# Side-chain replacements in a nanobody modeled against CmtR

The starting design was a 125-residue nanobody (VHH) directed at CmtR, a bacterial helix-turn-helix transcriptional regulator.

Target: MANQSIPLDRIFQALSDPTRRAVVERLTLGPASVSELARPFSMALPSFSQHLSVLEESGLVVSRKTGRVRTYALETETLAGAQDWLQLQRDKWTRRLDQLDNYLWQMKET

Starting nanobody: QVQLQESGGGLVQAGGSLRLSCAASGHAISLYFVGWFRQAPGKEREFVGAITATEGFTSYADSVKDRFTISRDNAKNTVYLEMNNLKPEDTAVYYCAAIKLFGLISHDPSGWDYWGQGTQVTVSS

Computed backbone of the complex, before any changes:
């Protein structure tokens, strides 16, 4: 499957929540079990597991079961896709502003 | 780009304590994950520990776990490495390193984009 099939709206929606952003930040340290990820948060495990489901549905995390333990890890290409889109928008605006600036200078001289 | 400068190194007796500082300039340290590495004479640079930016999650090498603590003070634009119960084998040049938010925290030095120049820590027996 091509990486561009993951919808940006799901990625940004998943990252709109502070708990989910904290989980993503924790996973930058490496893979972790559900219990390890939940430990810093004061919420019931079913509520926390719903956050993990949103992250997994967005493609930001993947999970694997080894024995009885489910371990989560970042899918770094998904996060990089969102970063790339934002950078492209910034580059487009920078270029348009530079072109406008050049045009205005040329008009001033003519 | 962020520029990093370590300070606080020196000579200390075994069992003693020392606190290193990693001061950032050019950018706010709050935009970076920060790692500490060390290099003993004749050895490769090795991972000591790291701290994430927003949540301040920490990870430590097994050899320093429970003796070393990393903290950040974004108001002072500085990250600290507090070293307790120092041993002669902790003798090394200590470096701080940084990567932007959501970079993977790697134990490999090649995974880090910005580096300080290092500060010497010497632990006498």
């Amino acid at each position: 499957m091509a990486n561009q099939s993951i919808p940006l709206d799901r990625i940004f929606q998943a990252l709109s929540d502070p708990t989910r952003r904290a989980v993503v930040e924790r996973l930058t340290l490496g893979p972790a079990s559900v219990s390890e990820l939940a430990r810093p948060f004061s919420m019931a495990l079913p509520s926390f597991s719903q956050h993990l489901s949103v992250l997994e549905e967005s493609g930001l995390v993947v999970s694997r079961k080894t024995g009885r333990v489910r371990t989560y890890a970042l899918e770094t290409e998904t996060l990089a896709g969102a970063q790339d889109w934002l950078q492209l928008q910034r580059d487009k605006w920078t270029r348009r502003l530079d072109q406008l600036d050049n045009y205005l200078w040329q008009m001033k001289e003519t | 780009q962020v520029q990093l400068q370590e300070s606080g190194g020196g000579l200390v007796q075994a069992g003693g304590s020392l606190r290193l500082s990693c001061a950032a300039s050019g950018h706010a340290i709050s935009l970076y994950f920060v790692g500490w590495f060390r290099q003993a004479p004749g050895k490769e640079r090795e991972f000591v520990g790291a701290i994430t930016a927003t949540e301040g999650f920490t990870s430590y090498a097994d050899s320093v776990k429970d003796r070393f603590t990393i903290s950040r003070d974004n108001a002072k634009n500085t990250v600290y490495l507090e070293m307790n119960n120092l041993k002669p084998e902790d003798t090394a040049v200590y470096y701080c390193a940084a990567i932007k938010l959501f970079g993977l925290i790697s134990h490999d030095p090649s995974g880090w984009d910005y580096w300080g120049q290092g500060t010497q820590v010497t632990v006498s027996s």

Numbering is sequential along each chain. All structures were computed, and each binding outcome is a prediction from a modeled interface, not a measurement.

The nanobody's CDR2 lay against a target helix bearing Ala22, Glu25, Arg26, Thr28 and Leu29, with Thr52, Thr54 and Glu55 hydrogen-bonded to target Glu25. Phe33 of CDR1 rested alongside, while CDR3 made a backbone hydrogen bond to target Thr28 and extended to Thr76 and Leu79. Each step modified the best design so far, called the template. Replaced residues always belong to the nanobody.

## Step 1. Phe57Leu and Leu104Pro

Phe57 (CDR2) packed against target Glu25, Arg26 and Pro40, and Leu104 (CDR3) against Thr76. The pair was predicted to be deleterious. Pro104 added target Leu74, but Leu57 kept only Arg26, and the nanobody's Glu55 came near the like-charged Glu25. Thinner packing and repulsion probably both contributed.

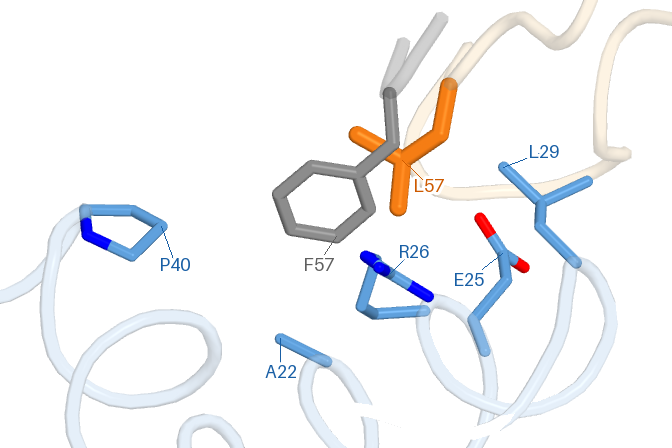
Phe57Leu near target Glu25, Arg26 and Pro40, with the old side chain gray, the new one orange and target residues blue. The close-ups each come from a single predicted structure, whose polar contacts are dashed; the text counts only contacts that most of the models share.

## Step 2. Gly56Leu, Phe102Leu and Leu104Tyr

Gly56 (CDR2) grazed target Glu25; in CDR3, Phe102 touched Val24, Glu25 and Leu79, and Leu104 touched Thr76. The prediction was strongly deleterious. No reliable complex emerged, leaving no contacts to explain the result.

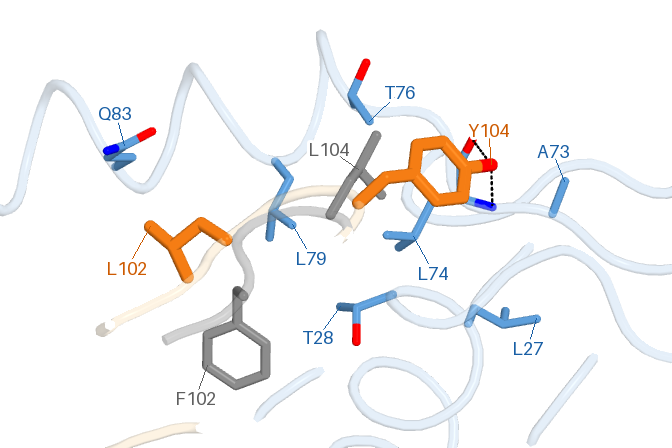
Leu104Tyr and Phe102Leu with target Thr28, Leu74, Thr76 and Leu79.

## Step 3. Thr54Val and Leu104His

Thr54 (CDR2) bonded to target Glu25 through both hydroxyl and backbone, and Leu104 rested on Thr76. These replacements were predicted to be beneficial and entered the template. Val54 kept the backbone bond, suggesting that the hydroxyl was dispensable. His104 covered target Leu74 as well as Thr76, while the nanobody's Phe102 left Val24 and Glu25 for Gln83. Broader coverage at 104 may have helped, though neither replacement was tested alone.

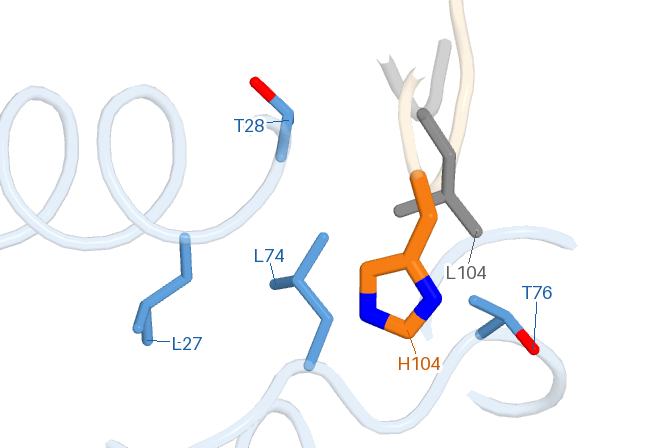
Leu104His beside target Thr28, Leu74 and Thr76.

## Step 4. Leu101Ile and Phe102Gly

In CDR3, Leu101 brushed target Thr28 and Phe102 lay against Gln83. A deleterious effect was predicted. Ile101 had no persistent contact and Gly102 scarcely reached Gln83. Removing the ring probably cost packing and loosened the loop.

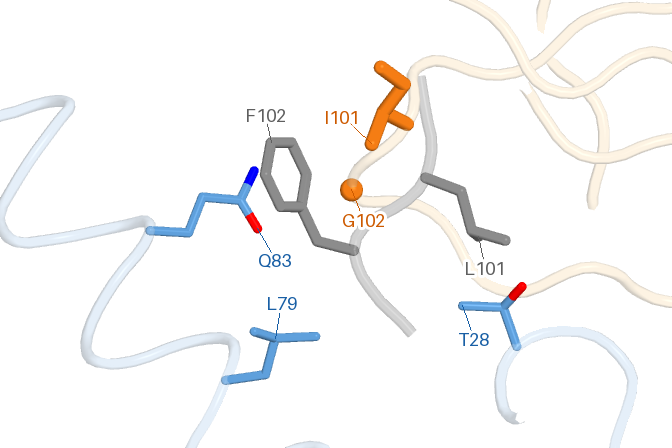
Phe102Gly and Leu101Ile with target Thr28, Leu79 and Gln83.

## Step 5. Glu55Phe and Ser59Thr

In CDR2, Glu55 packed on target Ala22 and Glu25, bonding to the latter through its backbone, and Ser59 touched Leu29. The combination was predicted to be beneficial and was carried forward. Phe55 preserved those interactions and added target Arg21, while Thr59 stayed on Leu29. Exchanging an acid beside Glu25 for a broad, uncharged ring was a plausible cause, although threonine's extra methyl may also have suited the leucine.

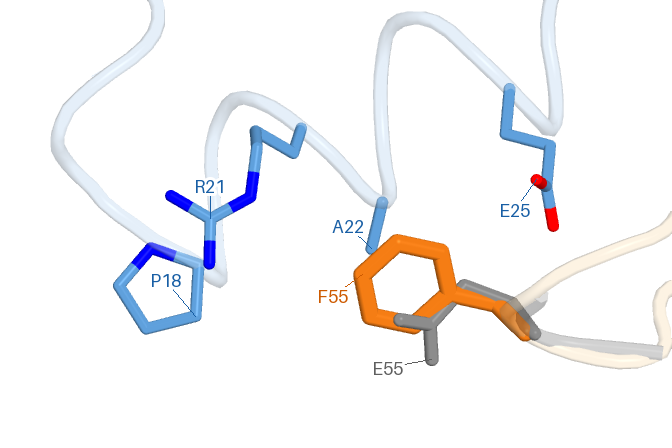
Glu55Phe beside target Pro18, Arg21, Ala22 and Glu25.

## Step 6. Thr52Ser and Leu101His

Thr52 (CDR2) hydrogen-bonded to target Glu25 and packed against it and Leu29; Leu101 only skimmed Thr28. This variant was predicted to be deleterious. Ser52 kept the bond but lost Leu29, perhaps for want of a methyl group. New packing by His101 on Thr28, and by the nanobody's Phe33 on Leu29, apparently did not compensate.

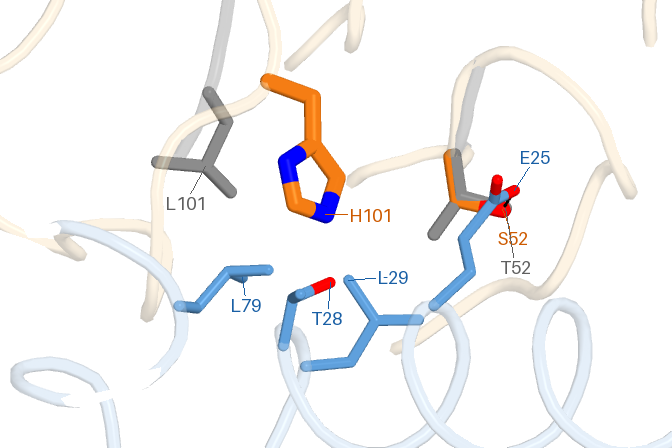
Thr52Ser and Leu101His with target Glu25, Thr28 and Leu29.

## Step 7. Thr52Ile, Phe55Leu and Phe57Arg

All three original residues contacted target Glu25, with Thr52 also on Leu29, Phe55 on Arg21 and Ala22, and Phe57 now on Ala22 and Arg26. Replacing them was predicted to be severely deleterious. The nanobody could not be placed with confidence. Losing a hydroxyl and two rings while adding positive charge near target Arg26 may have been too disruptive.

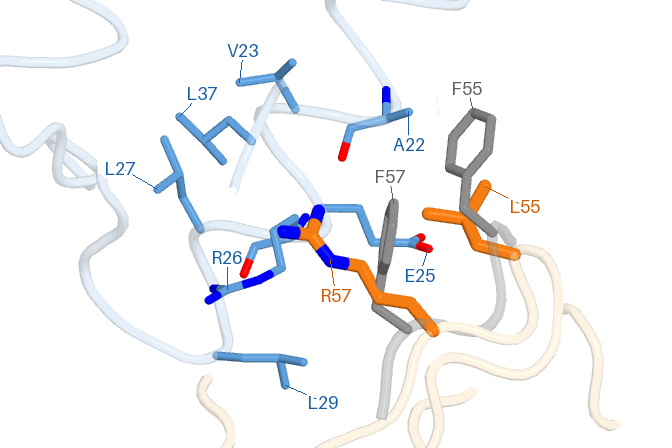
Phe57Arg and Phe55Leu, overlaid on the template's pose, near target Ala22, Glu25 and Arg26.

## Step 8. Thr52Lys, Val54Thr and Phe57Arg

Thr52 and the Val54 backbone bonded to target Glu25, and Phe57 spanned Ala22, Glu25 and Arg26. The predicted effect was highly deleterious, with no dependable binding geometry. Although Glu25 is acidic, long basic side chains may have fitted poorly where a compact hydroxyl and a flat ring had been.

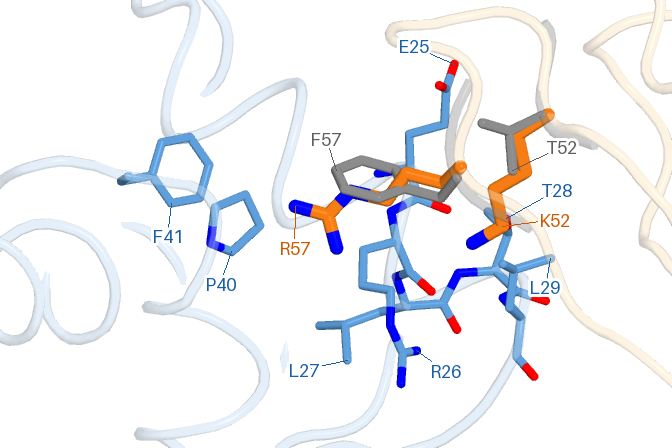
Phe57Arg and Thr52Lys, overlaid on the template's pose, near target Glu25, Arg26 and Leu29.

## Step 9. Val54Arg and Gly103His

Val54 made its backbone bond to target Glu25, and Gly103 (CDR3) lightly touched Thr28, Leu74 and Thr76. The pair was predicted to be strongly deleterious. Arg54 kept the bond without forming a salt bridge. His103 packed on and hydrogen-bonded to target Gln83, while the nanobody's Phe102 shifted from there to Leu79. These contacts did not explain so large a decline.

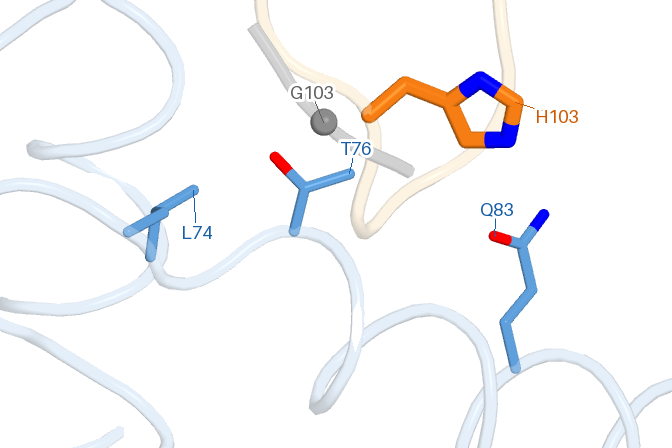
Gly103His with target Leu74, Thr76 and Gln83.

## Step 10. Tyr32Leu, Thr52Asn and Phe57Tyr

Tyr32 (CDR1) had no lasting target contact, whereas Thr52 and Phe57 both lay against Glu25 and its neighbors. A sharply deleterious effect was predicted, and the orientation of the nanobody was uncertain. Asparagine may have been unable to reproduce threonine's bonding and packing, but the cause was not isolated.

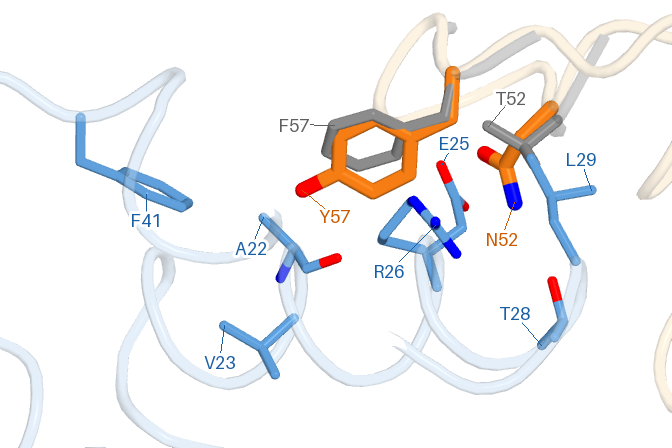
Phe57Tyr and Thr52Asn, overlaid on the template's pose, near target Glu25, Arg26 and Leu29.

## Step 11. Phe55Lys and Thr59Phe

Phe55 covered target Arg21, Ala22 and Glu25, and Thr59 sat on Leu29. Together the replacements were predicted to be severely deleterious. No convincing complex formed in the model. Lysine might have been repelled by Arg21, or the ring at 59 might have lacked room.

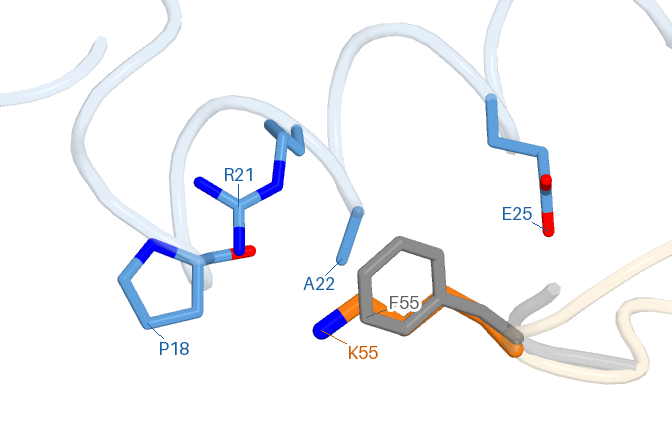
Phe55Lys, overlaid on the template's pose, near target Arg21, Ala22 and Glu25.

## Step 12. Ala53Gly, Phe57Tyr and Phe102Met

Ala53 (CDR2) grazed target Glu25, Phe57 contacted Ala22, Glu25 and Arg26, and Phe102 met Gln83. The set was predicted to be deleterious. Yet those contacts persisted, Met102 added target Leu79, and the nanobody's Gly56 gained a backbone bond to Glu25. The interface offered no clear explanation.

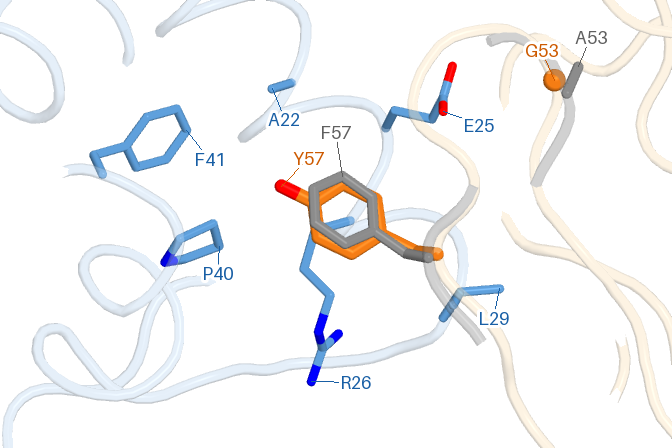
Phe57Tyr and Ala53Gly with target Ala22, Glu25 and Arg26.

## Step 13. Phe33Ser and Gly103Thr

Phe33 packed against target Glu25 and Thr28, while Gly103 brushed Thr28, Leu74 and Thr76. The prediction was deleterious. Ser33 lost steady contact, and Thr103 only skimmed Thr28 and Gln83. The nanobody's Phe102 returned to Val24 and Glu25, and His104 traded Thr76 packing for a bond to the Thr28 backbone. The missing ring may have outweighed these new contacts.

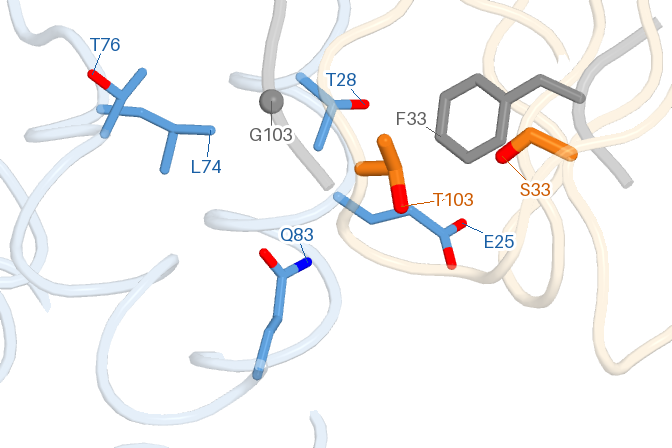
Gly103Thr and Phe33Ser with target Glu25, Thr28 and Gln83.

## Step 14. Val54Tyr, His104Leu and Ile105Leu

Val54 bonded to target Glu25, His104 packed on Thr76, and Ile105 (CDR3) touched Leu29 and made the backbone bond to Thr28. Predicted to be beneficial, this variant became the template. Tyr54 and Leu105 preserved their predecessors' contacts, while the restored Leu104 spanned target Thr28, Leu74 and Thr76. That wider nonpolar packing may have helped, but credit could not be divided among the three.

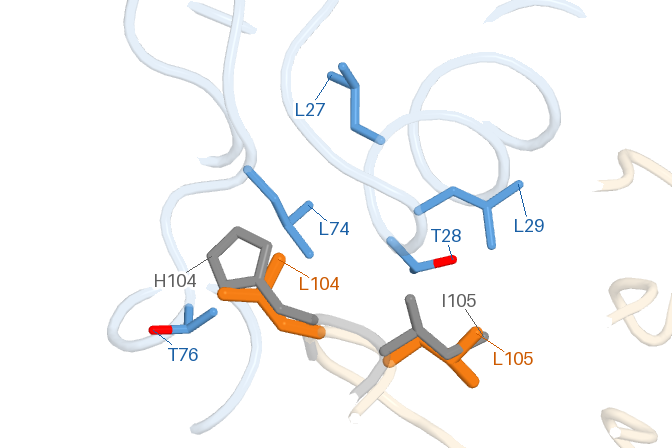
His104Leu and Ile105Leu with target Thr28, Leu29, Leu74 and Thr76.

## Step 15. Phe57Ile and Gly103Ile

Phe57 lay across target Ala22, Glu25 and Arg26, and Gly103 grazed Thr28, Leu74 and Leu79. The two isoleucines were predicted to be strongly deleterious. Ile57 exchanged Ala22 for Leu29, and Ile103 packed against Thr76, Leu79 and Ala80. Despite the added packing, branched side chains may have suited neither the ring's site nor the loop's shape.

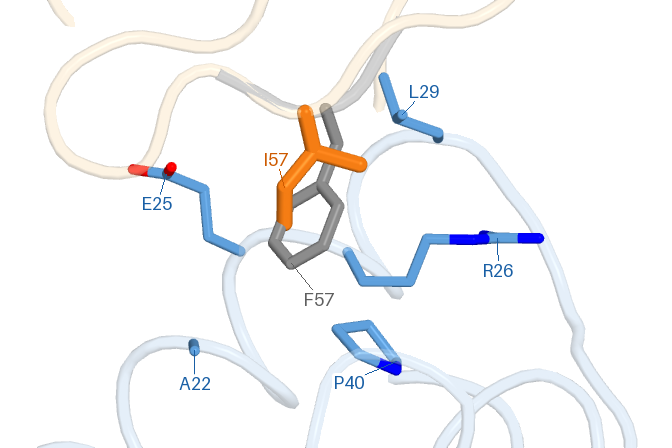
Phe57Ile beside target Ala22, Glu25, Arg26 and Leu29.

## Step 16. Phe102Val and Gly103Ser

Phe102 rested on target Gln83, and Gly103 again made only glancing contacts. The pair was predicted to be neutral, and the template was retained. Val102 still reached Gln83, and Ser103 brushed Thr28, Leu74 and Thr76, suggesting that this contact needed no ring and that a small side chain fitted at 103.

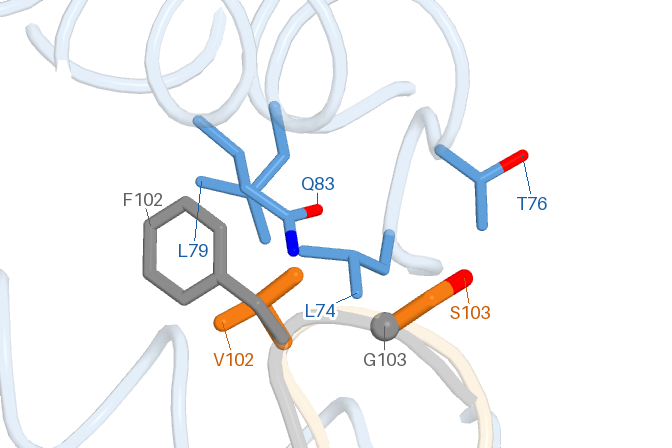
Gly103Ser and Phe102Val with target Leu74, Thr76 and Gln83.

## Final design and interface preferences

The best design came from step 14 and was predicted to bind far better than the start, with a confidently modeled interface. Its net replacements were Thr54Tyr, Glu55Phe, Ser59Thr and Ile105Leu.

Final nanobody: QVQLQESGGGLVQAGGSLRLSCAASGHAISLYFVGWFRQAPGKEREFVGAITAYFGFTTYADSVKDRFTISRDNAKNTVYLEMNNLKPEDTAVYYCAAIKLFGLLSHDPSGWDYWGQGTQVTVSS

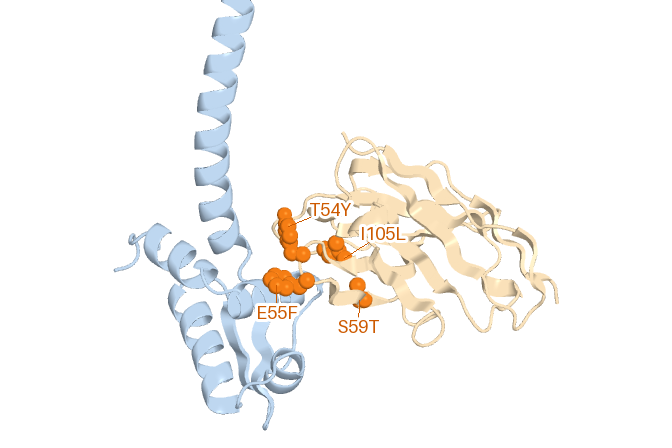
The final complex, with the target pale blue, the nanobody pale orange and side chains differing from the start as orange spheres.

Because replacements always came in groups, preferences at single positions remained inferences. The predictions favored surrounding target Glu25 with uncharged hydrogen-bond partners: the hydroxyl of nanobody Thr52 and the backbones of 54 and 55. Phenylalanines at 33, 55 and 57 supplied packing along that helix, and Thr59 met target Leu29. Position 54 accepted threonine, valine or tyrosine.

In CDR3, the models favored leucine at 104 across target Thr28, Leu74 and Thr76, and an aliphatic residue at 105 touching Leu29 and backbone-bonded to Thr28. Phenylalanine or valine at 102 could cover target Gln83, with glycine or serine at 103.

The predictions disfavored charged replacements in CDR2, bulk at 103 and loss of the Phe33 ring. Every variant that replaced Thr52 or Phe57 was also predicted to be deleterious.